User: A helix tyrosine with methionines nearby stands out at this site on the DUF4129 domain-containing protein from Candidatus Lokiarchaeota. Here is the target: MAKKKKGKSTGQSFDLSGKLKNIQTLVLTKRPKEAIAYQYMLFTMICGMKYREAKHPSQSIRDFAMTMVRNHSLNPANVYPFVQEVEHIIYGGRQPDNEAYQRSLERFGEVFREITGKKLPKL

And the starting minibinder: MPSRRERRRRAERRFEEIYDGIFDFEDAAAAGRATPESTRRYIRLLRRLPGDPDSAPETAEAILRRAQ

Co-folded model of the target and the binder:
């Protein structure tokens, strides 16, 4: 089994459920900007696990997303708006309000379902 | 003077590096291998992010609690 960077898990103990709950913990501790960025980092991890394709450091956030859509037939109507919001968080200084966080979570949930085949657990 | 594109790429890489450290700590905590030193490092990483730095110990404590 080949080891992949960024999509690595500590093997069979990778705790996706715990990481999903950590998104809610960030929101509950007044860190919604961090929660949205966390969703993106999980996106790269689940893509790495499913497709065995790690994000390369030379790829921008957008480059990686475009590659995933092209190579794995993800729905661009779900992926691109989600990634665009993440870019806004990383480049912009605006704090997301509750509505922006909820939109991001909904978009991440659709992307999560496309990749894993499973509904995002309630957070 | 770096271009806007170069500044954005640097911001992305820095952000990803911070989150790599955050995920490493969370993985270790989930495996029962968090230490006081790694927890202090995690709090420092959280303080580099835009959230309230004074809440970072609270976030760390909540993460550790959920890992159990």
């Amino acid at each position: 089994m080949a080891k992949k960077k960024k999509g690595k898990s500590t093997g069979q103990s990778f705790d996706l459920s715990g990481k999903l709950k950590n998104i809610q913990t960030l929101v509950l501790t007044k860190r919604p900007k961090e929660a949205i960025a966390y969703q993106y980092m999980l996106f790269t991890m689940i893509c790495g696990m499913k497709y065995r394709e790690a994000k390369h450091p030379s790829q921008s956030i957008r480059d990686f997303a475009m590659t995933m859509v092209r190579n794995h037939s993800l729905n661009p109507a779900n992926v691109y708006p989600f990634v665009q919001e993440v870019e806004h968080i990383i480049y912009g200084g605006r704090q997301p309000d509750n509505e922006a966080y909820q939109r991001s979570l909904e978009r991440f949930g659709e992307v999560f379902r496309e990749i894993t085949g499973k509904k995002l657990p309630k957070l | 003077m770096p271009s806007r594109r170069e500044r954005r790429r640097r911001a992305e890489r820095r952000f990803e590096e911070i989150y790599d450290g955050i995920f490493d700590f969370e993985d270790a905590a989930a495996a029962g291998r968090a230490t006081p030193e790694s927890t202090r490092r995690y709090i420092r990483l959280l303080r580099r992010l835009p959230g309230d730095p004074d809440s970072a110990p609270e976030t760390a404590e909540a993460i550790l609690r959920r890992a159990q």

How does the binder meet that tyrosine?

Advisor: Its first helix lies across the target's Tyr38, Met41 and Met45 and extends to Ile90 and Tyr91. A loop and the third helix meet the target around Thr25, Arg31 and Glu34. All structures and binding outcomes here are predictions from a modelled interface, not measurements.

User: What does Glu12Ile+Tyr19Phe+Gly51Ile+Ala56Gln do to the binder? Glu12 hydrogen-bonds to the target's Tyr91 and Ile61 backbone, Tyr19 and Gly51 bond to its Glu34, and Ala56 grazes its Arg31.

Advisor: It ranks far worse, with no reliable pose. Lost hydrogen bonds or crowding in the loop could be responsible, but the mutations cannot be separated.

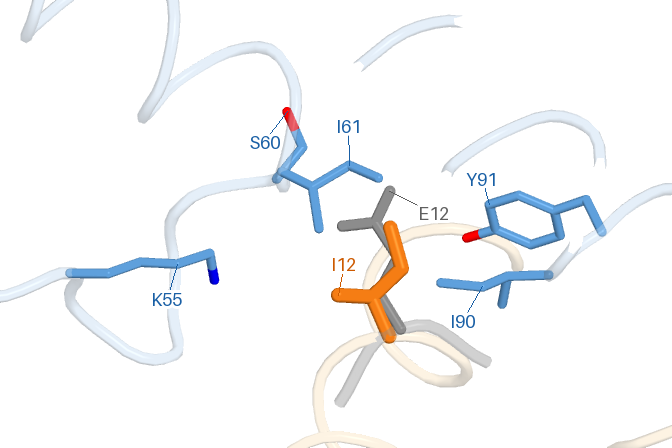
Glu12Ile near the target's Ser60, Ile61 and Tyr91, with the old side chain gray, the new one orange and target residues blue. Here and below, any dashes link polar atoms that lie close in one sampled model; the text counts only contacts that most of the models share.

User: And Arg9Asn+Asp24Glu? Arg9 touches the target's Ser60 and bonds to its Ser58 backbone; Asp24 has no lasting contact.

Advisor: The ranking is essentially unchanged, so the starting sequence remains the working design. Asn9 only brushes those serines and Glu24 stays free. A new salt bridge from binder Arg5 to target Asp63 may compensate.

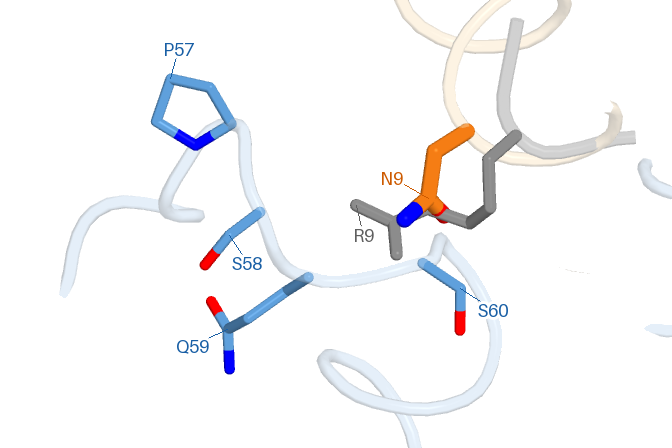
Arg9Asn beside the target's Ser58 and Ser60.

User: What about Ser55Thr, where the serine hydrogen-bonds to the target's Arg31?

Advisor: The modelled interaction gets stronger, and this becomes the working design. Threonine keeps the bond. Its methyl group may steady the hydroxyl, though the contacts show no clear cause.

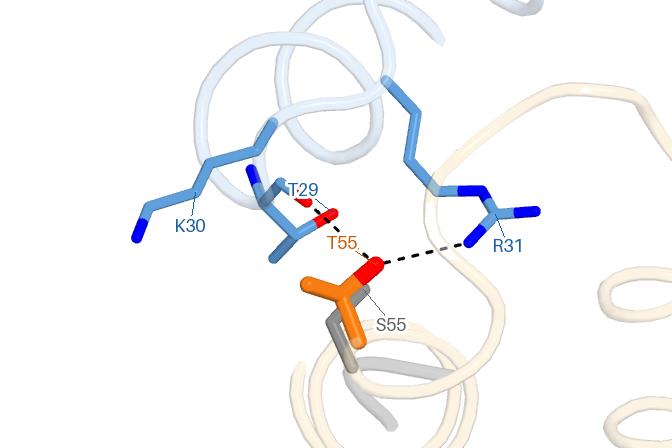
Ser55Thr near the target's Thr29 and Arg31.

User: How does Arg8His+Tyr19Phe fare? Arg8 rests on the target's Tyr91; Tyr19 lies against its Ala37, Tyr38 and Met41 and bonds to its Glu34 backbone.

Advisor: It is a predicted gain, and both mutations join the working design. His8 still meets Tyr91, Phe19 keeps the packing without the bond, and binder Phe23 adds contacts with target Lys19 and Leu42. The hydroxyl seems dispensable on this nonpolar patch, but either mutation could supply the gain.

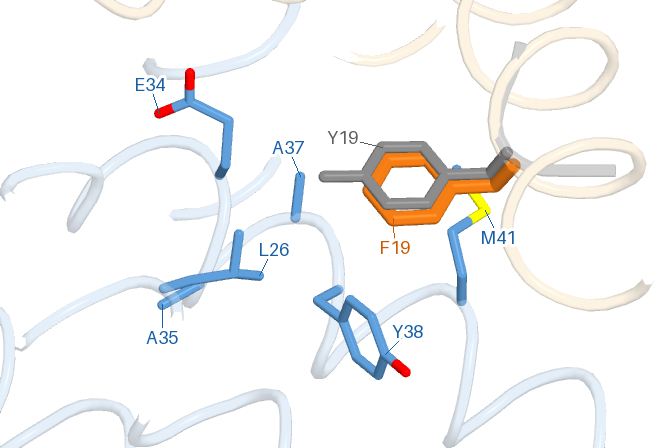
Tyr19Phe among the target's Glu34, Ala37, Tyr38 and Met41.

User: Consider Ala11Tyr+Glu12Gln+Glu26Asp+Gly51Leu. Ala11 skims the target's Ile90 and Tyr91, while Glu12 bonds to its Ile61 and Tyr91, Glu26 to its Asn22 and Tyr38, and Gly51 to its Glu34.

Advisor: The modelled interface deteriorates sharply, leaving no dependable placement. Altering several hydrogen-bonding positions while adding bulk may be too much.

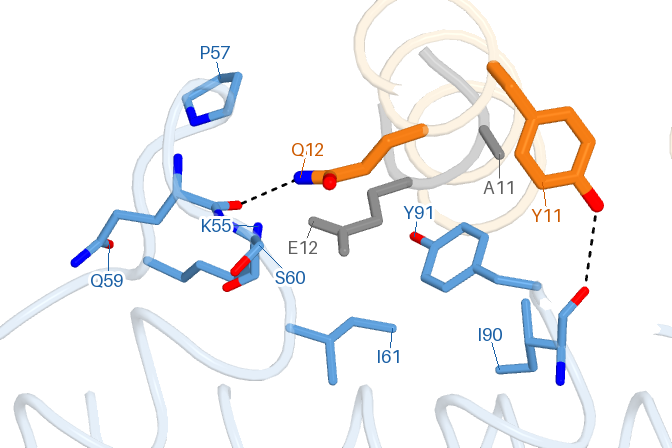
Glu12Gln and Ala11Tyr near the target's Ile61, Ile90 and Tyr91.

User: What happens with Ala30Glu+Ala62Arg? Ala30 touches the target's Asp15, and Ala62 just reaches its Thr25 and Thr29.

Advisor: The prediction hardly moves, and neither is kept. Arg62 settles against Thr25, while Glu30 leaves Asp15 and only grazes target Gly18. Small gains and losses may cancel.

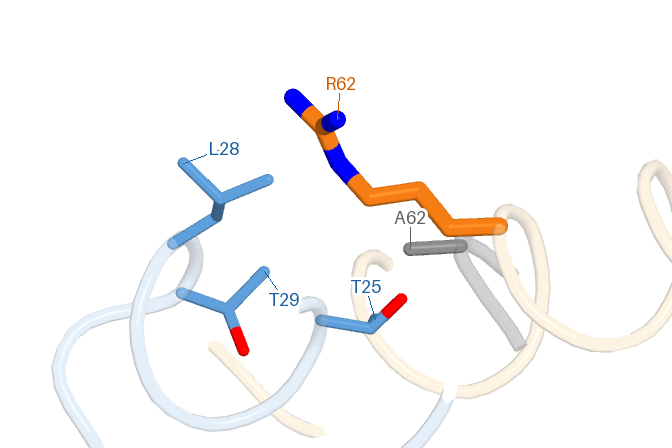
Ala62Arg beside the target's Thr25, Leu28 and Thr29.

User: And Phe19Met+Phe23His+Gly51Asp+Pro53Ser? Both phenylalanines contact the target's Tyr38 and Met41, Gly51 bonds to its Glu34, and Pro53 brushes its Arg31.

Advisor: This is predicted to destabilize the complex greatly, and no clear pose emerges. Aromatic packing may suffer, and Asp51 could repel Glu34.

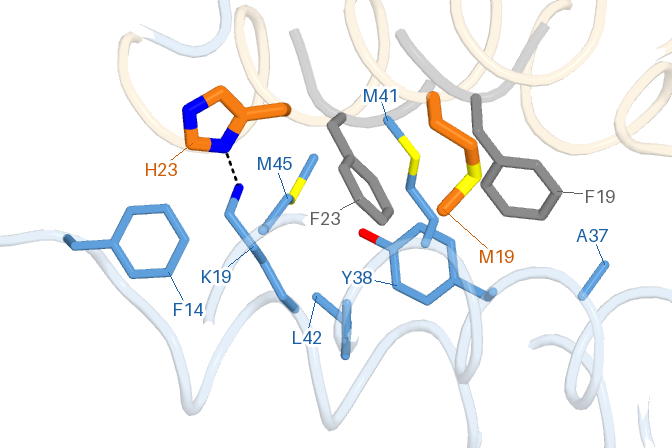
Phe23His and Phe19Met by the target's Tyr38, Met41 and Met45.

User: What does Glu26Leu do alone? The glutamate hydrogen-bonds to the target's Asn22 and Tyr38.

Advisor: It brings a large predicted loss. Leucine touches both residues but cannot hydrogen-bond to them, and binder Phe19 loses contact with Tyr38. These polar groups apparently need a polar partner; packing is no substitute.

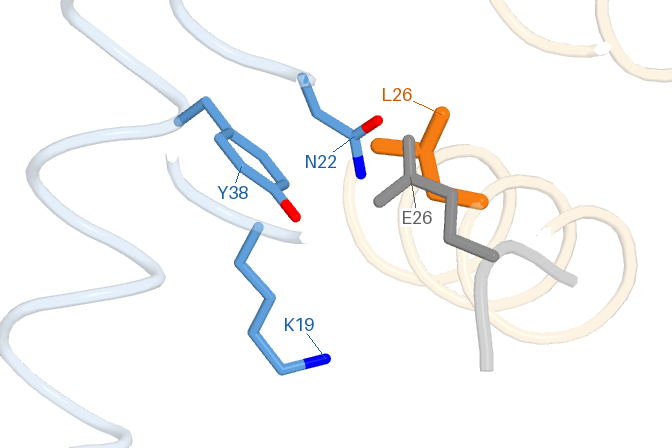
Glu26Leu near the target's Lys19, Asn22 and Tyr38.

User: How about Phe15Met? The ring sits against the target's Ala37 and Ile90.

Advisor: It ranks about level and is not adopted. Methionine keeps both contacts and reaches target Met41, while binder Phe23 loses target Lys19 and Leu42. Nonpolar bulk seems sufficient at position 15, with or without a ring.

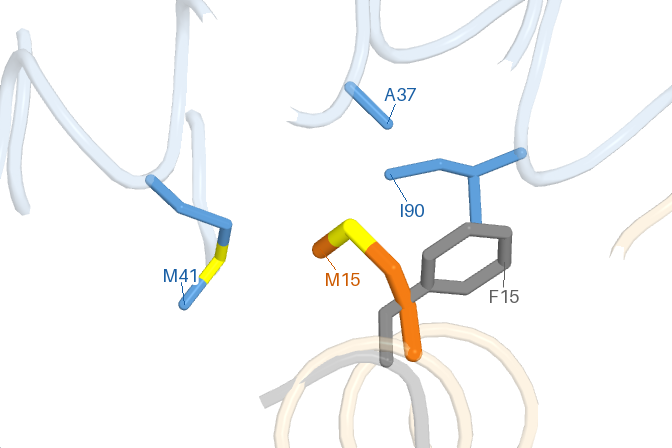
Phe15Met among the target's Ala37, Met41 and Ile90.

User: Take Phe23Leu+Asp24Ser+Ala62Asn+Ile63Thr. Phe23 covers the target's Tyr38, Met41 and Met45, and Ile63 meets its Asn22 and Thr25. Asp24 grazes its Ser9, and Ala62 its Thr25 and Thr29.

Advisor: The modelled interaction gets much weaker, with the binder's position uncertain. Smaller side chains at 23 and 63 may leave gaps in separate patches.

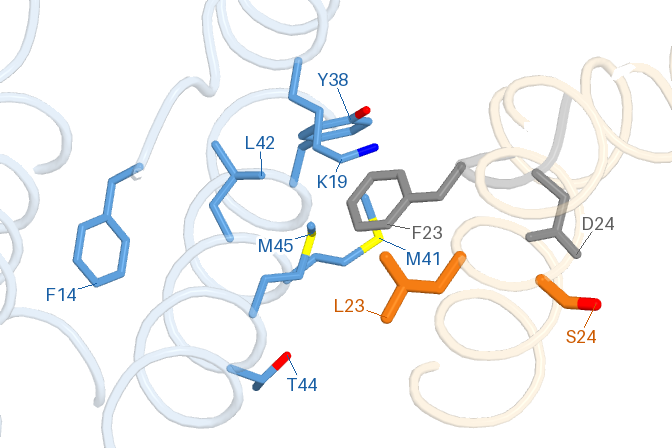
Phe23Leu and Asp24Ser near the target's Tyr38, Met41 and Met45.

User: And Phe23Ala+Asp52Gln? Phe23 occupies that methionine patch, and Asp52 bonds through its backbone to the target's Arg31.

Advisor: The variant ranks far worse and has no trustworthy pose. Alanine would leave the patch largely uncovered, though the loop mutation may contribute.

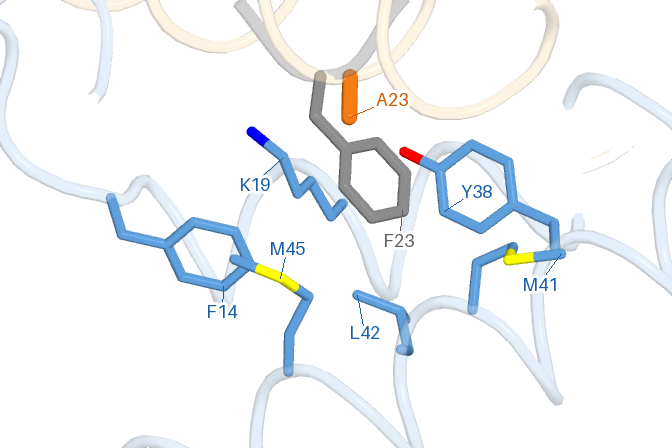
Phe23Ala by the target's Tyr38, Met41 and Met45, with the variant overlaid on the earlier design's pose.

User: What of Arg13Trp+Phe23Val+Leu49Ala+Arg66Glu? Besides Phe23's contacts, Arg13 skims the target's Pro57, Leu49 touches its Glu34, and Arg66 meets its Lys21 and bonds to its Thr25.

Advisor: The predicted loss is large, and the model cannot place the binder reliably. Valine and alanine both remove packing surface, one plausible cause among several.

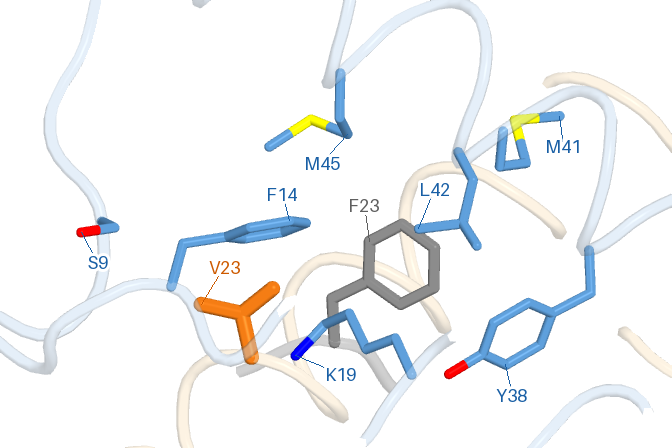
Phe23Val near the target's Tyr38, Leu42 and Met45, superimposed on the earlier design's pose.

User: How does Phe23Tyr+Ile63Val do? The old residues contact the target's methionine patch and its Asn22 and Thr25, respectively.

Advisor: Modest as these mutations look, the modelled interface deteriorates severely, with no convincing pose. A hydroxyl may fit poorly among nonpolar side chains, or valine may be too short.

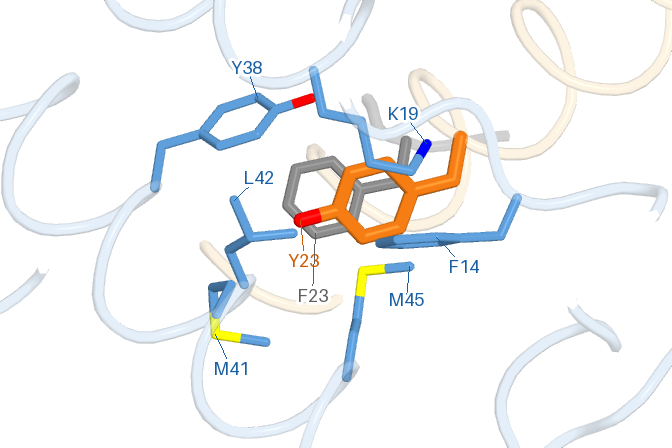
Phe23Tyr beside the target's Met41, Leu42 and Met45.

User: What about Glu26Asn+Gly51Asn+Thr55Trp+Arg66Asn? Glu26 hydrogen-bonds to the target's Asn22 and Tyr38, Gly51 to its Glu34, Thr55 to its Arg31, and Arg66 to its Thr25.

Advisor: It ranks far below the working design, its placement unresolved. Asn26 may fall short of its partners and tryptophan lacks threonine's hydroxyl, but neither effect is isolated.

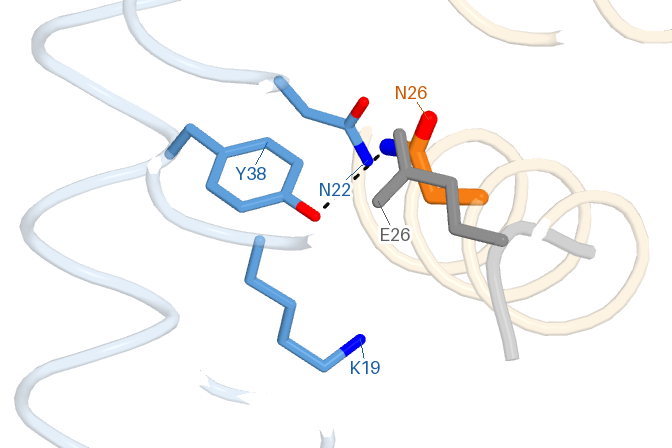
Glu26Asn near the target's Lys19, Asn22 and Tyr38.

User: And Glu16Asn+Phe19Leu+Ile22Lys+Asp27Met? Glu16 and Asp27 form salt bridges with the target's Lys55 and Lys19. Phe19 lies against its Tyr38, which Ile22 brushes.

Advisor: This is predicted to destabilize the complex heavily, and no firm pose appears. Removing acids beside target lysines while adding a lysine probably spoils the charge match; the lost ring may matter too.

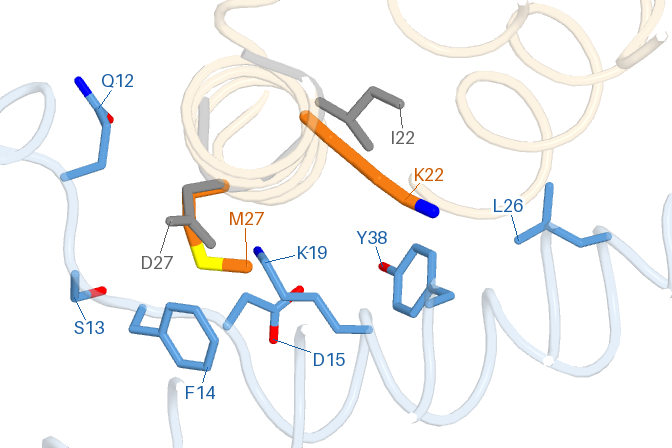
Asp27Met and Ile22Lys near the target's Asp15, Lys19 and Tyr38, laid onto the earlier design's pose.

User: What does Phe23Gln do by itself? The ring contacts the target's Lys19, Tyr38, Met41, Leu42 and Met45.

Advisor: The modelled interaction gets weaker. Glutamine hydrogen-bonds to Lys19 and Tyr38 and still touches Met41, but gives up Leu42 and Met45. The new bonds apparently do not repay the lost nonpolar coverage.

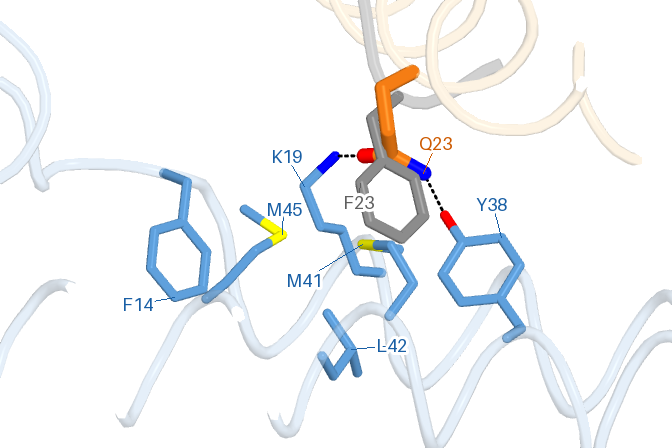
Phe23Gln among the target's Lys19, Tyr38, Met41 and Met45.

User: How does Ala11Ile+Arg40Ala+Ala62Arg+Arg66Asn fare? Ala11 grazes the target's Ile90 and Tyr91, and Ala62 its Thr25 and Thr29. Arg40 has no lasting contact; Arg66 touches target Lys21 and bonds to Thr25.

Advisor: It is predicted to stabilize the complex greatly and becomes the working design. Ile11 packs against Ile90 and Tyr91, Arg62 rests on Thr25, and Ala40 stays clear. Asn66 keeps the old contacts and adds a hydrogen bond to target Asn22. Fuller packing and less positive charge beside Lys21 may help, but no mutation earns the credit alone. Ala62Arg also appears in a neutral variant, and Arg66Asn in a much poorer one.

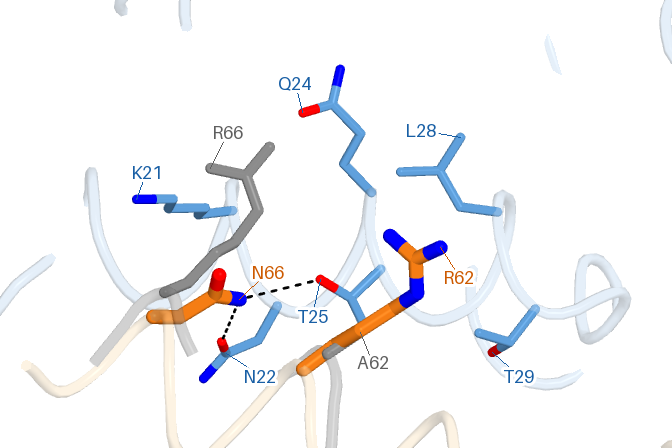
Arg66Asn and Ala62Arg near the target's Lys21, Asn22 and Thr25.

User: Which design ranks best overall?

Advisor: The one carrying Arg8His+Ala11Ile+Tyr19Phe+Arg40Ala+Ser55Thr+Ala62Arg+Arg66Asn. It ranks far better than the start, with a confidently predicted interface. Its sequence is: MPSRRERHRRIERRFEEIFDGIFDFEDAAAAGRATPESTARYIRLLRRLPGDPDTAPETAERILRNAQ

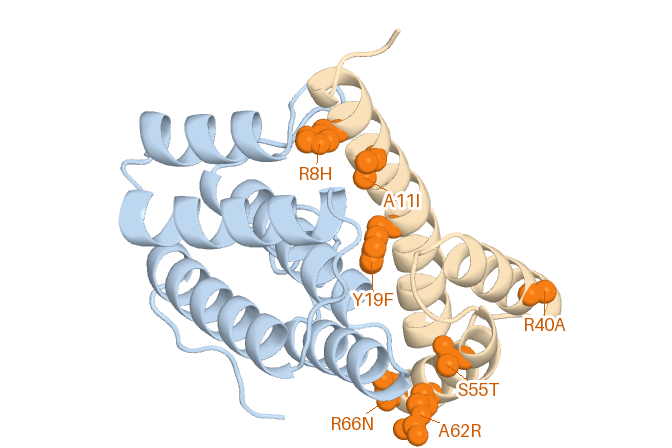
The whole final complex, with the target pale blue, the binder pale orange and side chains that differ from the start as orange spheres.

User: So what does this target want from a binder?

Advisor: The predictions favor a nonpolar stripe on the binder's first helix: phenylalanines at 19 and 23 over the target's Tyr38 and methionines, phenylalanine or methionine at 15, and probably isoleucine at 11 against target Ile90 and Tyr91.

Polar partners border that stripe. Binder Glu26, bonding to target Asn22 and Tyr38, has the clearest support. The best design also keeps Glu12 at target Ile61 and Tyr91, and Glu16 and Asp27 opposite target lysines. On the third helix, threonine is favored over serine at 55 beside target Arg31, while Arg62, Ile63 and Asn66 gather around target Thr25.

The predictions argue against a nonpolar replacement for Glu26 or a polar one for Phe23. Shrinking Phe23 or replacing Glu12, Gly51 or Ile63 also looks risky, though that evidence comes only from variants with several mutations.